Mutating a nanobody against a Nevskia YceD family protein

The target was a YceD family protein from Nevskia, possibly a single domain of it.

Target sequence: MNEPVKKTAQRILPLHAKVSSALTREASYAGSLPVSRLERLKQALADLHDTPQTDLQIELQLRRDKTRAPKLEGRVRGELTMTCQRCLKPFQFVLDAAIDLRLVFNEEEENRVLKDAEPYLVEDDQLPFHVIVEEEVLLALPFSARCERDDCTPL

Starting nanobody, numbered sequentially along the chain: QVQLQESGGGLVQAGGSLRLSCAASGRTKLIKVVGWFRQAPGKEREFVAAVIWRDGSTYYADSVKGRFTISRDNAKNTVFLQMNSLKPEDTAVYYCAGHFSGKDIDDPSYYSYWGKGTQVTVSS

The two are predicted to dock like this:
């Protein structure tokens, strides 16, 4: 019984997966992830406290590539309300980020693949999807967020 | 997915100097702020200094301002803490820590990545 195939894809993204099991099945996951569960992202957006954020939409797949290397691939989509660093007004930032991680199981392997891939060090045969997605979102945030409104003026 | 390694601790006489290093490896793009904290026996871990990874802005606790200098070298993955005019009350284990944002840089609970610490002992 493959419980993660249909029901999980239509609801909230599961928080974890076992790497060995998921790779054997080449499992796919899809679902929403509320920003309220992402503490580091909430802290990065906290200058807009009490502003509700829309859920992120996540697609993930574990598979092996043609060299048999294990991969976590996918996409994070959504909109985040951010503060413009020029005019200090809120605006909607469109988030559309690829996830493309080479799974590694020790530091020696991590160092070996760095020139060719973005590694993710797997601990205890677990992938904490919410942690991983949050890290990818944090990497995708603009360094200096700015709106594109015509009336954007510096303070 | 970030590893931090401190070095440069040791024993020094009061008035002396030490330079601590913090080397970062792994997914270092996740770090926006590098901070130094210290913990003396029987005390809580306290903020010492921080540097913003991208622009080099620096912040210091009042107890070390003017004596300690935090910097980032051209190797891009190493942060230094130059400690001058050391006092016996500077004796502590010093920790390097990484923070994913610039908010609340003096609060250790917001730092996600920690080194193992290096001992600094300042003798009379």
């Amino acid at each position: 019984m493959n419980e993660p195939v249909k029901k999980t894809a239509q609801r909230i993204l599961p928080l974890h997966a076992k790497v060995s099991s998921a790779l054997t099945r080449e499992a796919s996951y899809a679902g929403s992830l509320p920003v309220s569960r992402l503490e580091r992202l909430k802290q990065a957006l906290a200058d807009l406290h009490d502003t509700p954020q829309t859920d992120l939409q996540i697609e993930l797949q574990l598979r092996r590539d043609k060299t048999r290397a294990p991969k976590l691939e996918g996409r994070v989509r959504g909109e985040l309300t951010m503060t413009c660093q020029r005019c200090l007004k809120p605006f909607q930032f469109v988030l559309d980020a690829a996830i493309d991680l080479r799974l590694v199981f020790n530091e020696e392997e991590e160092n070996r693949v760095l020139k060719d891939a973005e590694p993710y060090l797997v601990e205890d045969d677990q992938l904490p999807f919410h942690v991983i997605v949050e890290e990818e979102v944090l990497l995708a945030l603009p360094f200096s967020a700015r709106c594109e409104r015509d009336d954007c003026t510096p303070l | 997915q970030v590893q931090l390694q401190e070095s440069g601790g040791g024993l020094v006489q009061a008035g002396g100097s030490l330079r601590l290093s913090c080397a970062a490896s792994g997914r270092t793009k996740l770090i926006k702020v590098v901070g130094w904290f210290r913990q003396a026996p029987g005390k809580e871990r306290e903020f010492v200094a921080a540097v913003i990874w991208r622009d080099g802005s620096t912040y210091y606790a009042d107890s070390v301002k003017g004596r300690f200098t935090i910097s980032r070298d051209n190797a891009k993955n190493t942060v230094f803490l130059q400690m001058n005019s050391l006092k016996p009350e500077d004796t502590a284990v010093y920790y390097c820590a990484g923070h994913f944002s610039g908010k609340d840089i003096d609060d250790p609970s917001y730092y996600s990545y920690w080194g193992k610490g290096t001992q600094v002992t300042v003798s009379s």

All structures here were modeled, so every effect on binding is a prediction rather than a measurement.

The first mutant carried Phe100His in the nanobody's CDR3 loop, where the phenylalanine had rested against the target's Arg40, Gln43 and Leu138. It was a better predicted binder than the starting design, and His100 was carried forward. The histidine kept only the Leu138 contact. A smaller, more polar ring may have suited the polar surroundings of Arg40 and Gln43, though the contacts alone did not explain the gain.

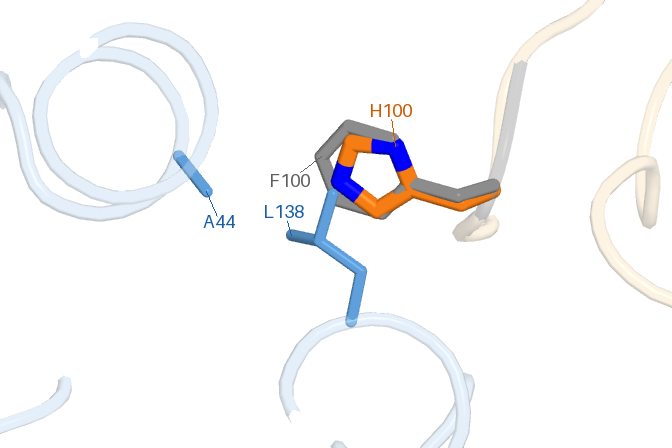
Phe100His near the target's Ala44 and Leu138, with the old side chain in gray, the new one in orange and target residues in blue. The close-ups each come from a single predicted structure, whose polar contacts are dashed; some don't hold up in repeat predictions, and the text doesn't count them.

Leu30Asp changed a CDR1 leucine that lay against the target's Glu135 and Leu139. Predicted binding was sharply reduced relative to the best design so far, and the mutation was dropped. The model found no reliable placement for the nanobody. Aspartate probably removed a hydrophobic partner for Leu139 while putting a negative charge beside Glu135.

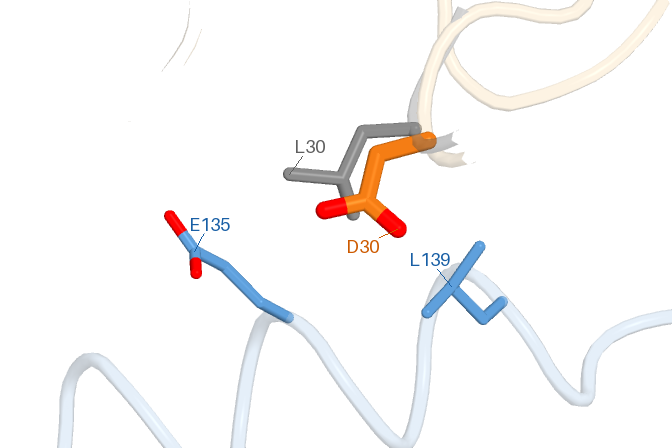
Leu30Asp with the target's Glu135 and Leu139.

The next mutant combined Trp53Met and Arg54Asn in CDR2 with Tyr110Arg in CDR3. Trp53 had no consistent target contact, Arg54 only grazed the target's Phe143, and Tyr110 leaned on its Gln43 and Ala44. The set was computed to be favorable, and all three mutations were kept.

Neither new CDR2 residue held a lasting contact. Arg110, however, formed a salt bridge with the target's Asp47, lay against Ala46 and hydrogen bonded to the Gln43 backbone. The nanobody's Ser109 and Tyr111 gained backbone hydrogen bonds to Gln43, and its Arg27 settled against the target's Glu135. A long, positive side chain reaching Asp47 was a plausible source of the gain, but it was not tested separately.

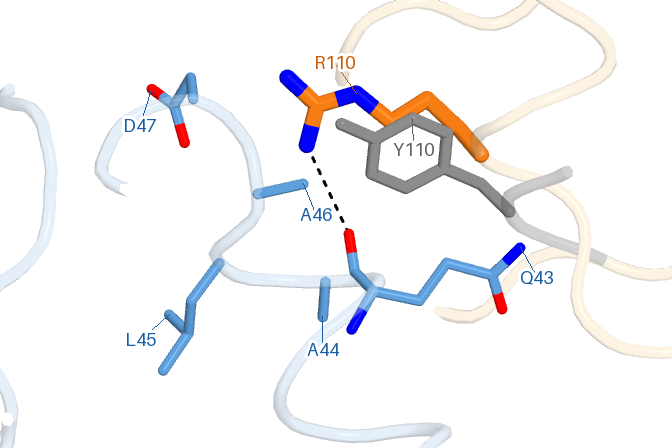
Tyr110Arg with the target's Gln43, Ala46 and Asp47.

Leu30Phe, Gly102Ala and Arg110His came together. Leu30 sat against the target's Glu135 and Leu139, Gly102 in CDR3 brushed Phe143, and Arg110 engaged Gln43, Ala46 and Asp47. By the model, this mutant was far less likely to bind than the best design so far, and it was set aside. Its position on the target was uncertain. Phenylalanine may have crowded the leucine's site, and the shorter, mostly neutral histidine would be a weak partner for Asp47, but the causes could not be separated.

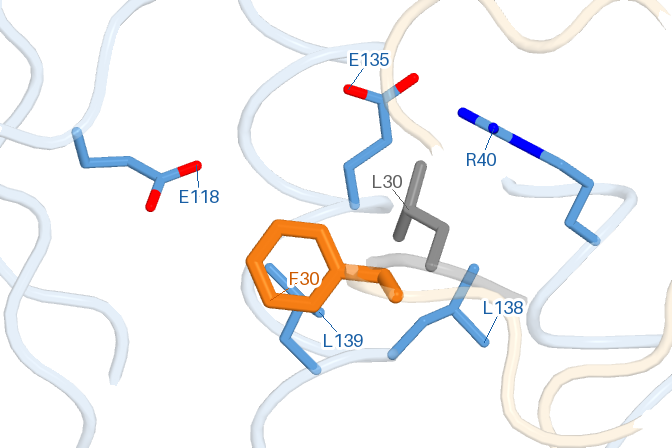
Leu30Phe with the target's Glu135, Leu138 and Leu139.

Another mutant paired Lys29Asp with Arg110His. Lys29 in CDR1 made a salt bridge to the target's Glu118 and touched Leu139, while Arg110 made its own salt bridge to Asp47. The pair was predicted to be very damaging and was discarded. No dependable complex emerged. Both salt bridges had lost their positive partner, and Asp29 would presumably repel Glu118 as well.

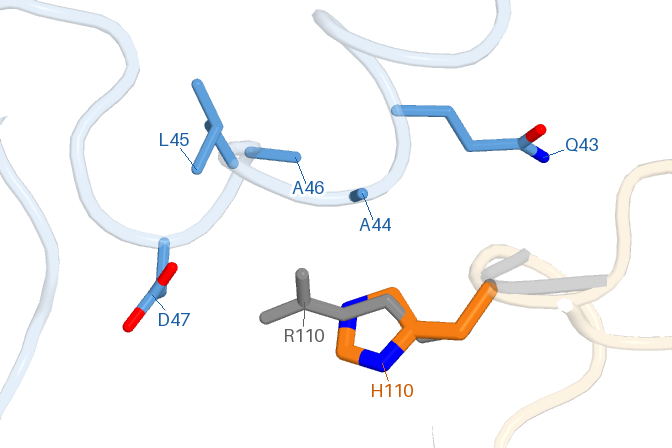
Arg110His with the target's Gln43, Ala46 and Asp47.

Arg110Met, Ser112Asn and Tyr113Asn were all in CDR3. Arg110 held the target's Gln43, Ala46 and Asp47, Ser112 touched Arg40 and hydrogen bonded to Gln43, and Tyr113 both lay against Arg40 and hydrogen bonded to it. The result was a much poorer predicted binder, so none was kept.

Asn112 preserved the serine's contacts, but Met110 merely skimmed Gln43 and Asn113 had no stable partner. The nanobody's Tyr111 also lost its backbone bond to Gln43. Losing both the charge at 110 and the ring at 113 probably loosened the loop, and new CDR1 contacts with the target's Glu118 and Leu141 did not make up the difference.

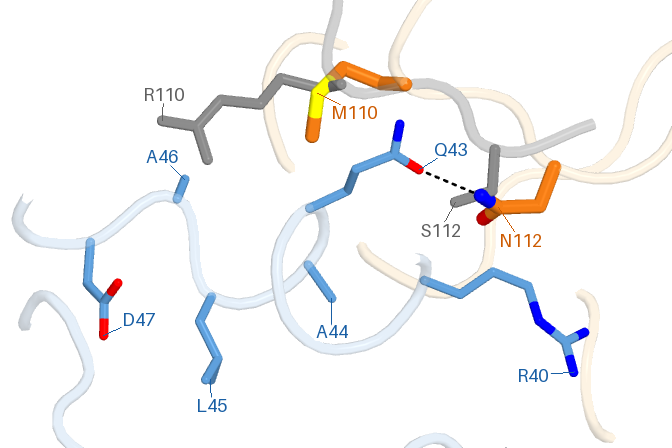
Arg110Met and Ser112Asn with the target's Arg40, Gln43, Ala46 and Asp47.

Lys29Arg was then combined with Lys103Leu. Lys29 met the target's Glu118 and Leu139, while Lys103 in CDR3 formed a salt bridge with Asp47 and touched Gln85. Predicted binding was improved, and this mutant became the best design so far.

Arg29 kept the salt bridge and the Leu139 contact, and also packed against Glu118. Leu103 gave up the Asp47 salt bridge but lay against Ala46 as well as Gln85. Arginine's broad charged tip may have fitted the glutamate better, and leucine offered a nonpolar surface to the alanine. Either or both could have helped.

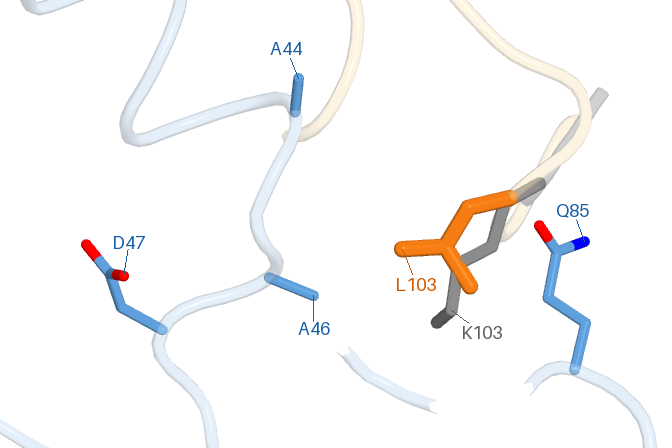
Lys103Leu with the target's Ala46, Asp47 and Gln85.

Arg29Phe, on its own, replaced the new arginine that paired with the target's Glu118 and touched Leu139. It was computed to be strongly unfavorable, and Arg29 stayed. The model could not settle on a binding mode. Phenylalanine could in principle pack against a leucine, so the result suggested that the positive charge facing Glu118 mattered more than hydrophobic contact.

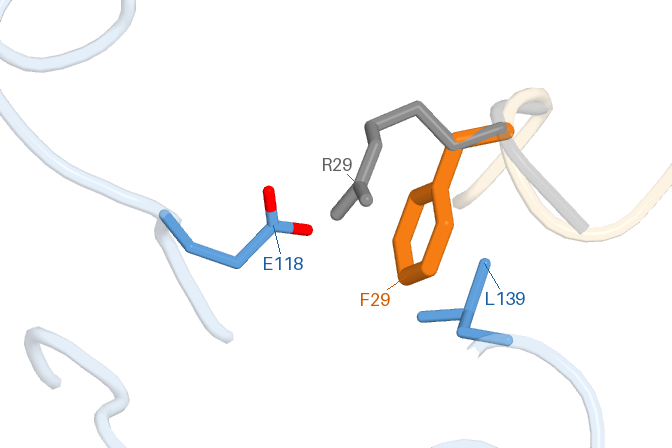
Arg29Phe with the target's Glu118 and Leu139.

Ile52Met altered a CDR2 residue that rested on the target's Phe143. This mutant was less likely to bind, by the model, and was not kept. Methionine hardly reached the ring, and the nanobody's Val33 and Gly102 lost their own contacts with Phe143. New contacts appeared, from its Leu30 to Leu138, Lys32 to the Leu141 backbone and Asn54 to Phe143. Even so, branched isoleucine seemed to seat the ring better than flexible methionine did.

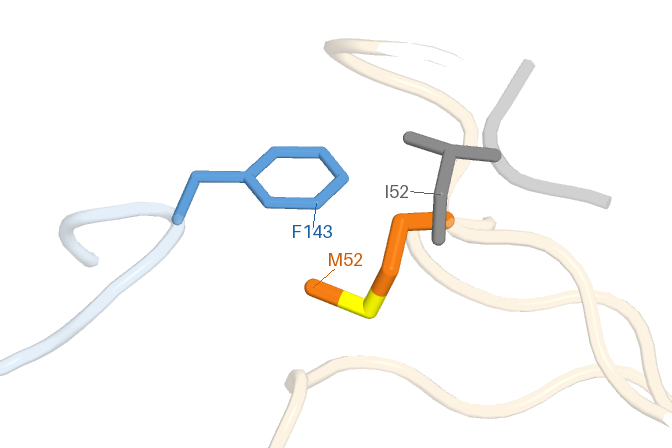
Ile52Met with the target's Phe143.

Arg29Phe was next joined by Val33Ile and Ser101Thr. Arg29 contacted the target's Glu118 and Leu139, Val33 in CDR1 touched Phe143, and Ser101 in CDR3 lay at the fringe of Pro142 and Phe143. Predicted binding was greatly reduced, and the set was dropped. No trustworthy placement was found. Since Arg29Phe had done the same alone, this said little about the other two mutations.

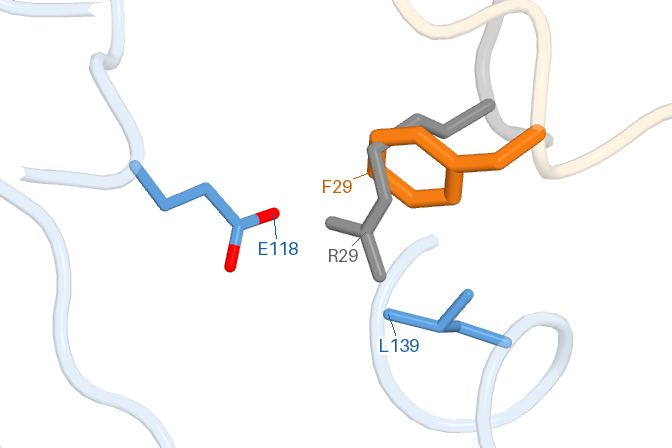
Arg29Phe with the target's Glu118 and Leu139.

Arg27Lys changed a CDR1 arginine that formed salt bridges with the target's Glu118, Glu135 and Glu136. The mutant was a far poorer predicted binder, and Arg27 was retained. Lysine reached only Glu135, and the nanobody's Ser109 lost its backbone bond to the target's Gln43. Charge alone was apparently not enough. Arginine's flat guanidinium group can donate hydrogen bonds over a wide arc, which likely let it span the acidic cluster as lysine's compact tip could not.

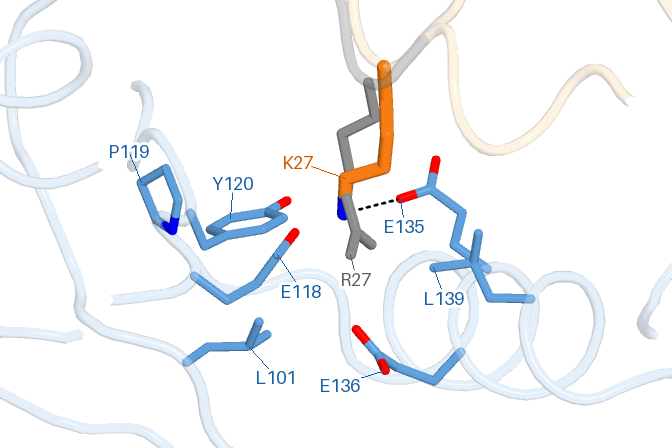
Arg27Lys with the target's Glu118, Glu135 and Glu136.

Arg27Ser came with Ser112Asp. Arg27 bridged that cluster of target glutamates, and Ser112 contacted Arg40 and Gln43. The combination was computed to be highly unfavorable and was rejected. The nanobody had no well-defined position. Serine was too short and lacked the charge to replace the salt bridges, which probably outweighed any attraction between Asp112 and the target's Arg40.

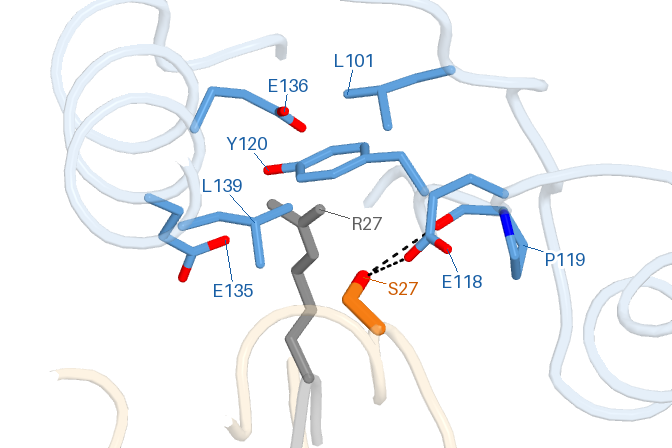
Arg27Ser with the target's Glu118, Glu135 and Glu136.

Gly102Ala and Tyr113Trp were tried together in CDR3. The backbone of Gly102 hydrogen bonded to that of the target's Phe143, and Tyr113 held Arg40 through packing and a hydrogen bond. These mutations were predicted to be severely damaging, and neither was kept.

Ala102 lost the backbone bond, and Trp113 made only glancing contact with Arg40. The nanobody's Val33 left Phe143, and its Ser109 and Tyr111 released Gln43, although His100 picked up Arg40 and Asn54 reached Phe143. The loop may have needed glycine's backbone freedom, tyrosine's particular fit against Arg40, or both.

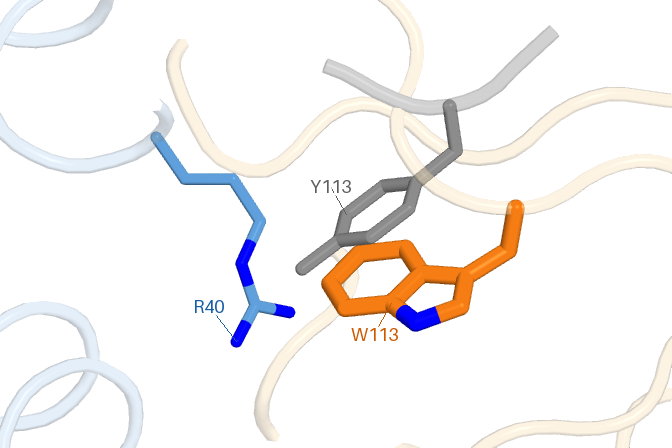
Tyr113Trp with the target's Arg40.

Val33Phe and Ser101Ala changed two nanobody residues near the target's Phe143. Val33 lay against it, while Ser101 lightly touched both it and Pro142. By the model, the mutant was much less likely to bind, and it was discarded. Phe33 still met Phe143, and Ala101 lost only marginal contacts, so the contacts did not account for so large a drop. Crowding by the bigger ring was one possibility.

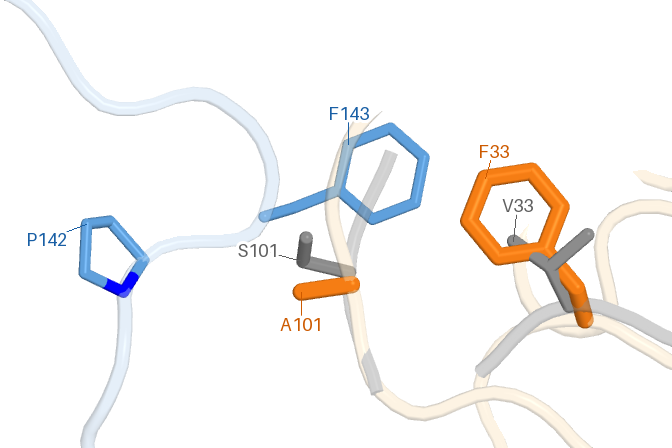
Val33Phe and Ser101Ala with the target's Pro142 and Phe143.

Arg27Ile and Arg29Thr replaced the CDR1 arginines, which between them engaged the target's Glu118, Glu135, Glu136 and Leu139. Predicted binding was heavily reduced, and both arginines stayed. The model gave no convincing complex. Two short, neutral side chains presumably left the acidic patch without a partner.

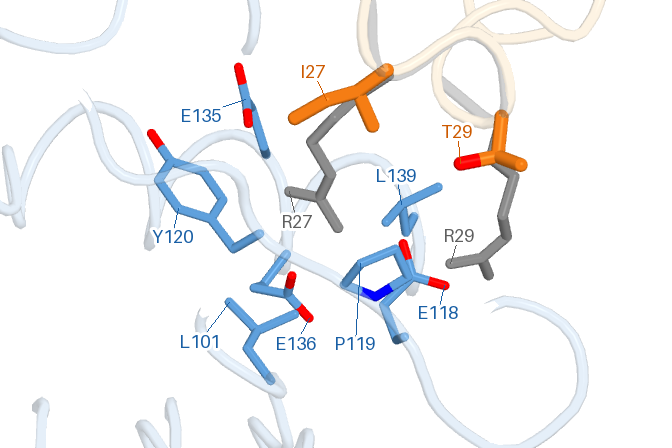
Arg27Ile and Arg29Thr with the target's Glu118, Glu135, Glu136 and Leu139.

Arg27Met was paired with Arg110Lys. Arg27 bridged the target's glutamates, while Arg110, in the best design so far, only rested on Ala46. This was a much poorer predicted binder and was set aside. Its placement was again unreliable. Methionine offered length without charge, and given the effect of Arg27Lys alone, position 27 was the likelier cause, though Lys110 may have contributed.

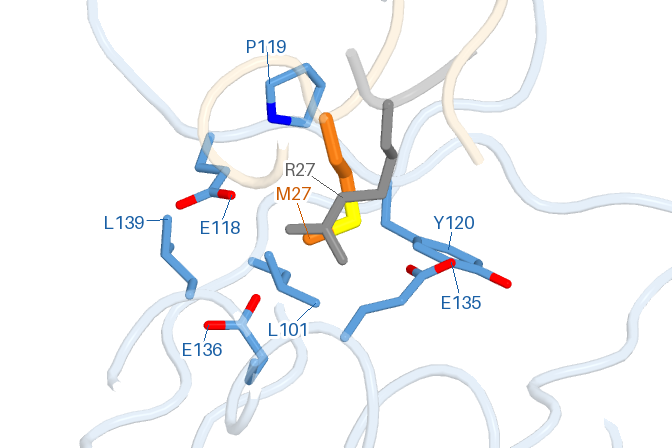
Arg27Met with the target's Glu118, Glu135 and Glu136.

His100Phe restored the starting residue in a mutant that also carried Gly102Asp. His100 touched the target's Leu138, and Gly102 made its backbone bond with Phe143. The pair was computed to be very unfavorable and was not kept.

The nanobody shifted on the target. Phe100 regained Arg40 and Gln43, and the framework residue Gln1 met the target's Tyr120 and Leu121. But Asp102 made no lasting contact, Val33 lost Phe143, and Ser109 and Tyr111 lost their bonds to Gln43. Those losses echoed the mutant with Gly102Ala and Tyr113Trp, suggesting that a side chain at 102 disturbed the loop. Reversing the earlier histidine mutation probably cost something too.

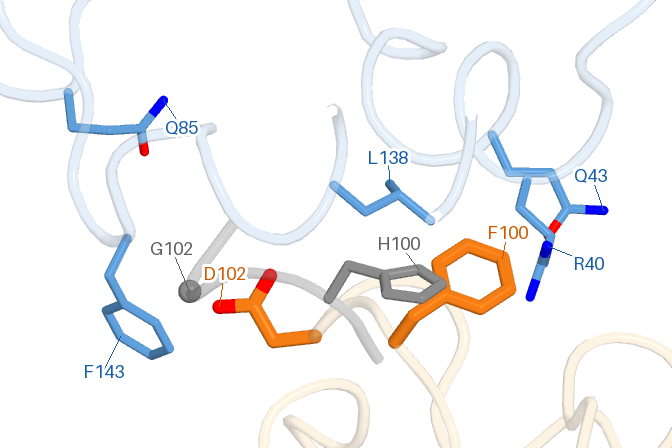
His100Phe and Gly102Asp with the target's Arg40, Gln43, Leu138 and Phe143.

The best design overall carried Lys29Arg, Trp53Met, Arg54Asn, Phe100His, Lys103Leu and Tyr110Arg. It was a far better predicted binder than the starting nanobody, although its modeled interface was only moderately certain.

Final sequence: QVQLQESGGGLVQAGGSLRLSCAASGRTRLIKVVGWFRQAPGKEREFVAAVIMNDGSTYYADSVKGRFTISRDNAKNTVFLQMNSLKPEDTAVYYCAGHHSGLDIDDPSRYSYWGKGTQVTVSS

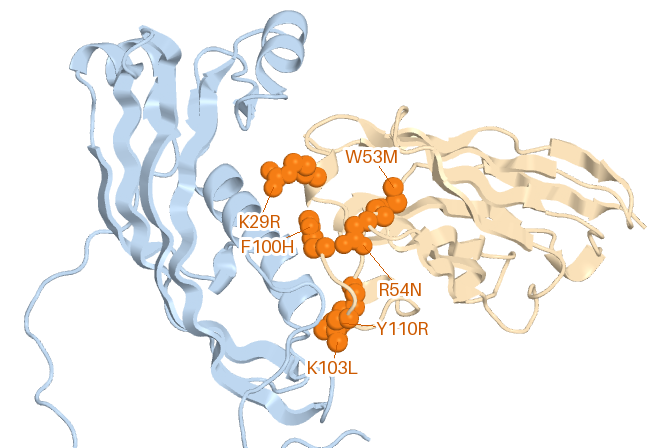
The final complex, with the target in pale blue, the nanobody in pale orange and side chains that differ from the start as orange spheres.

Against this target, the predictions favored positive charge facing the acidic patch of Glu118, Glu135 and Glu136. That meant arginine specifically at nanobody position 27 and a basic residue at 29, with Leu30 alongside to cover the target's Leu139. Around the target's Phe143, they favored the branched side chains of Val33 and Ile52, with Gly102 making a backbone hydrogen bond.

Elsewhere in CDR3, they favored His100 against the target's Leu138, Leu103 and Arg110 against Ala46, and Ser112 and Tyr113 against Arg40, with the loop hydrogen bonded to Gln43. Several of these preferences rested only on combined mutations. The clearest things to avoid were lysine at 27, phenylalanine at 29, aspartate at 30 and, less severely, methionine at 52. Every mutant that replaced Gly102, Arg110 or Tyr113 was also a much poorer predicted binder, though none of those changes was tested alone.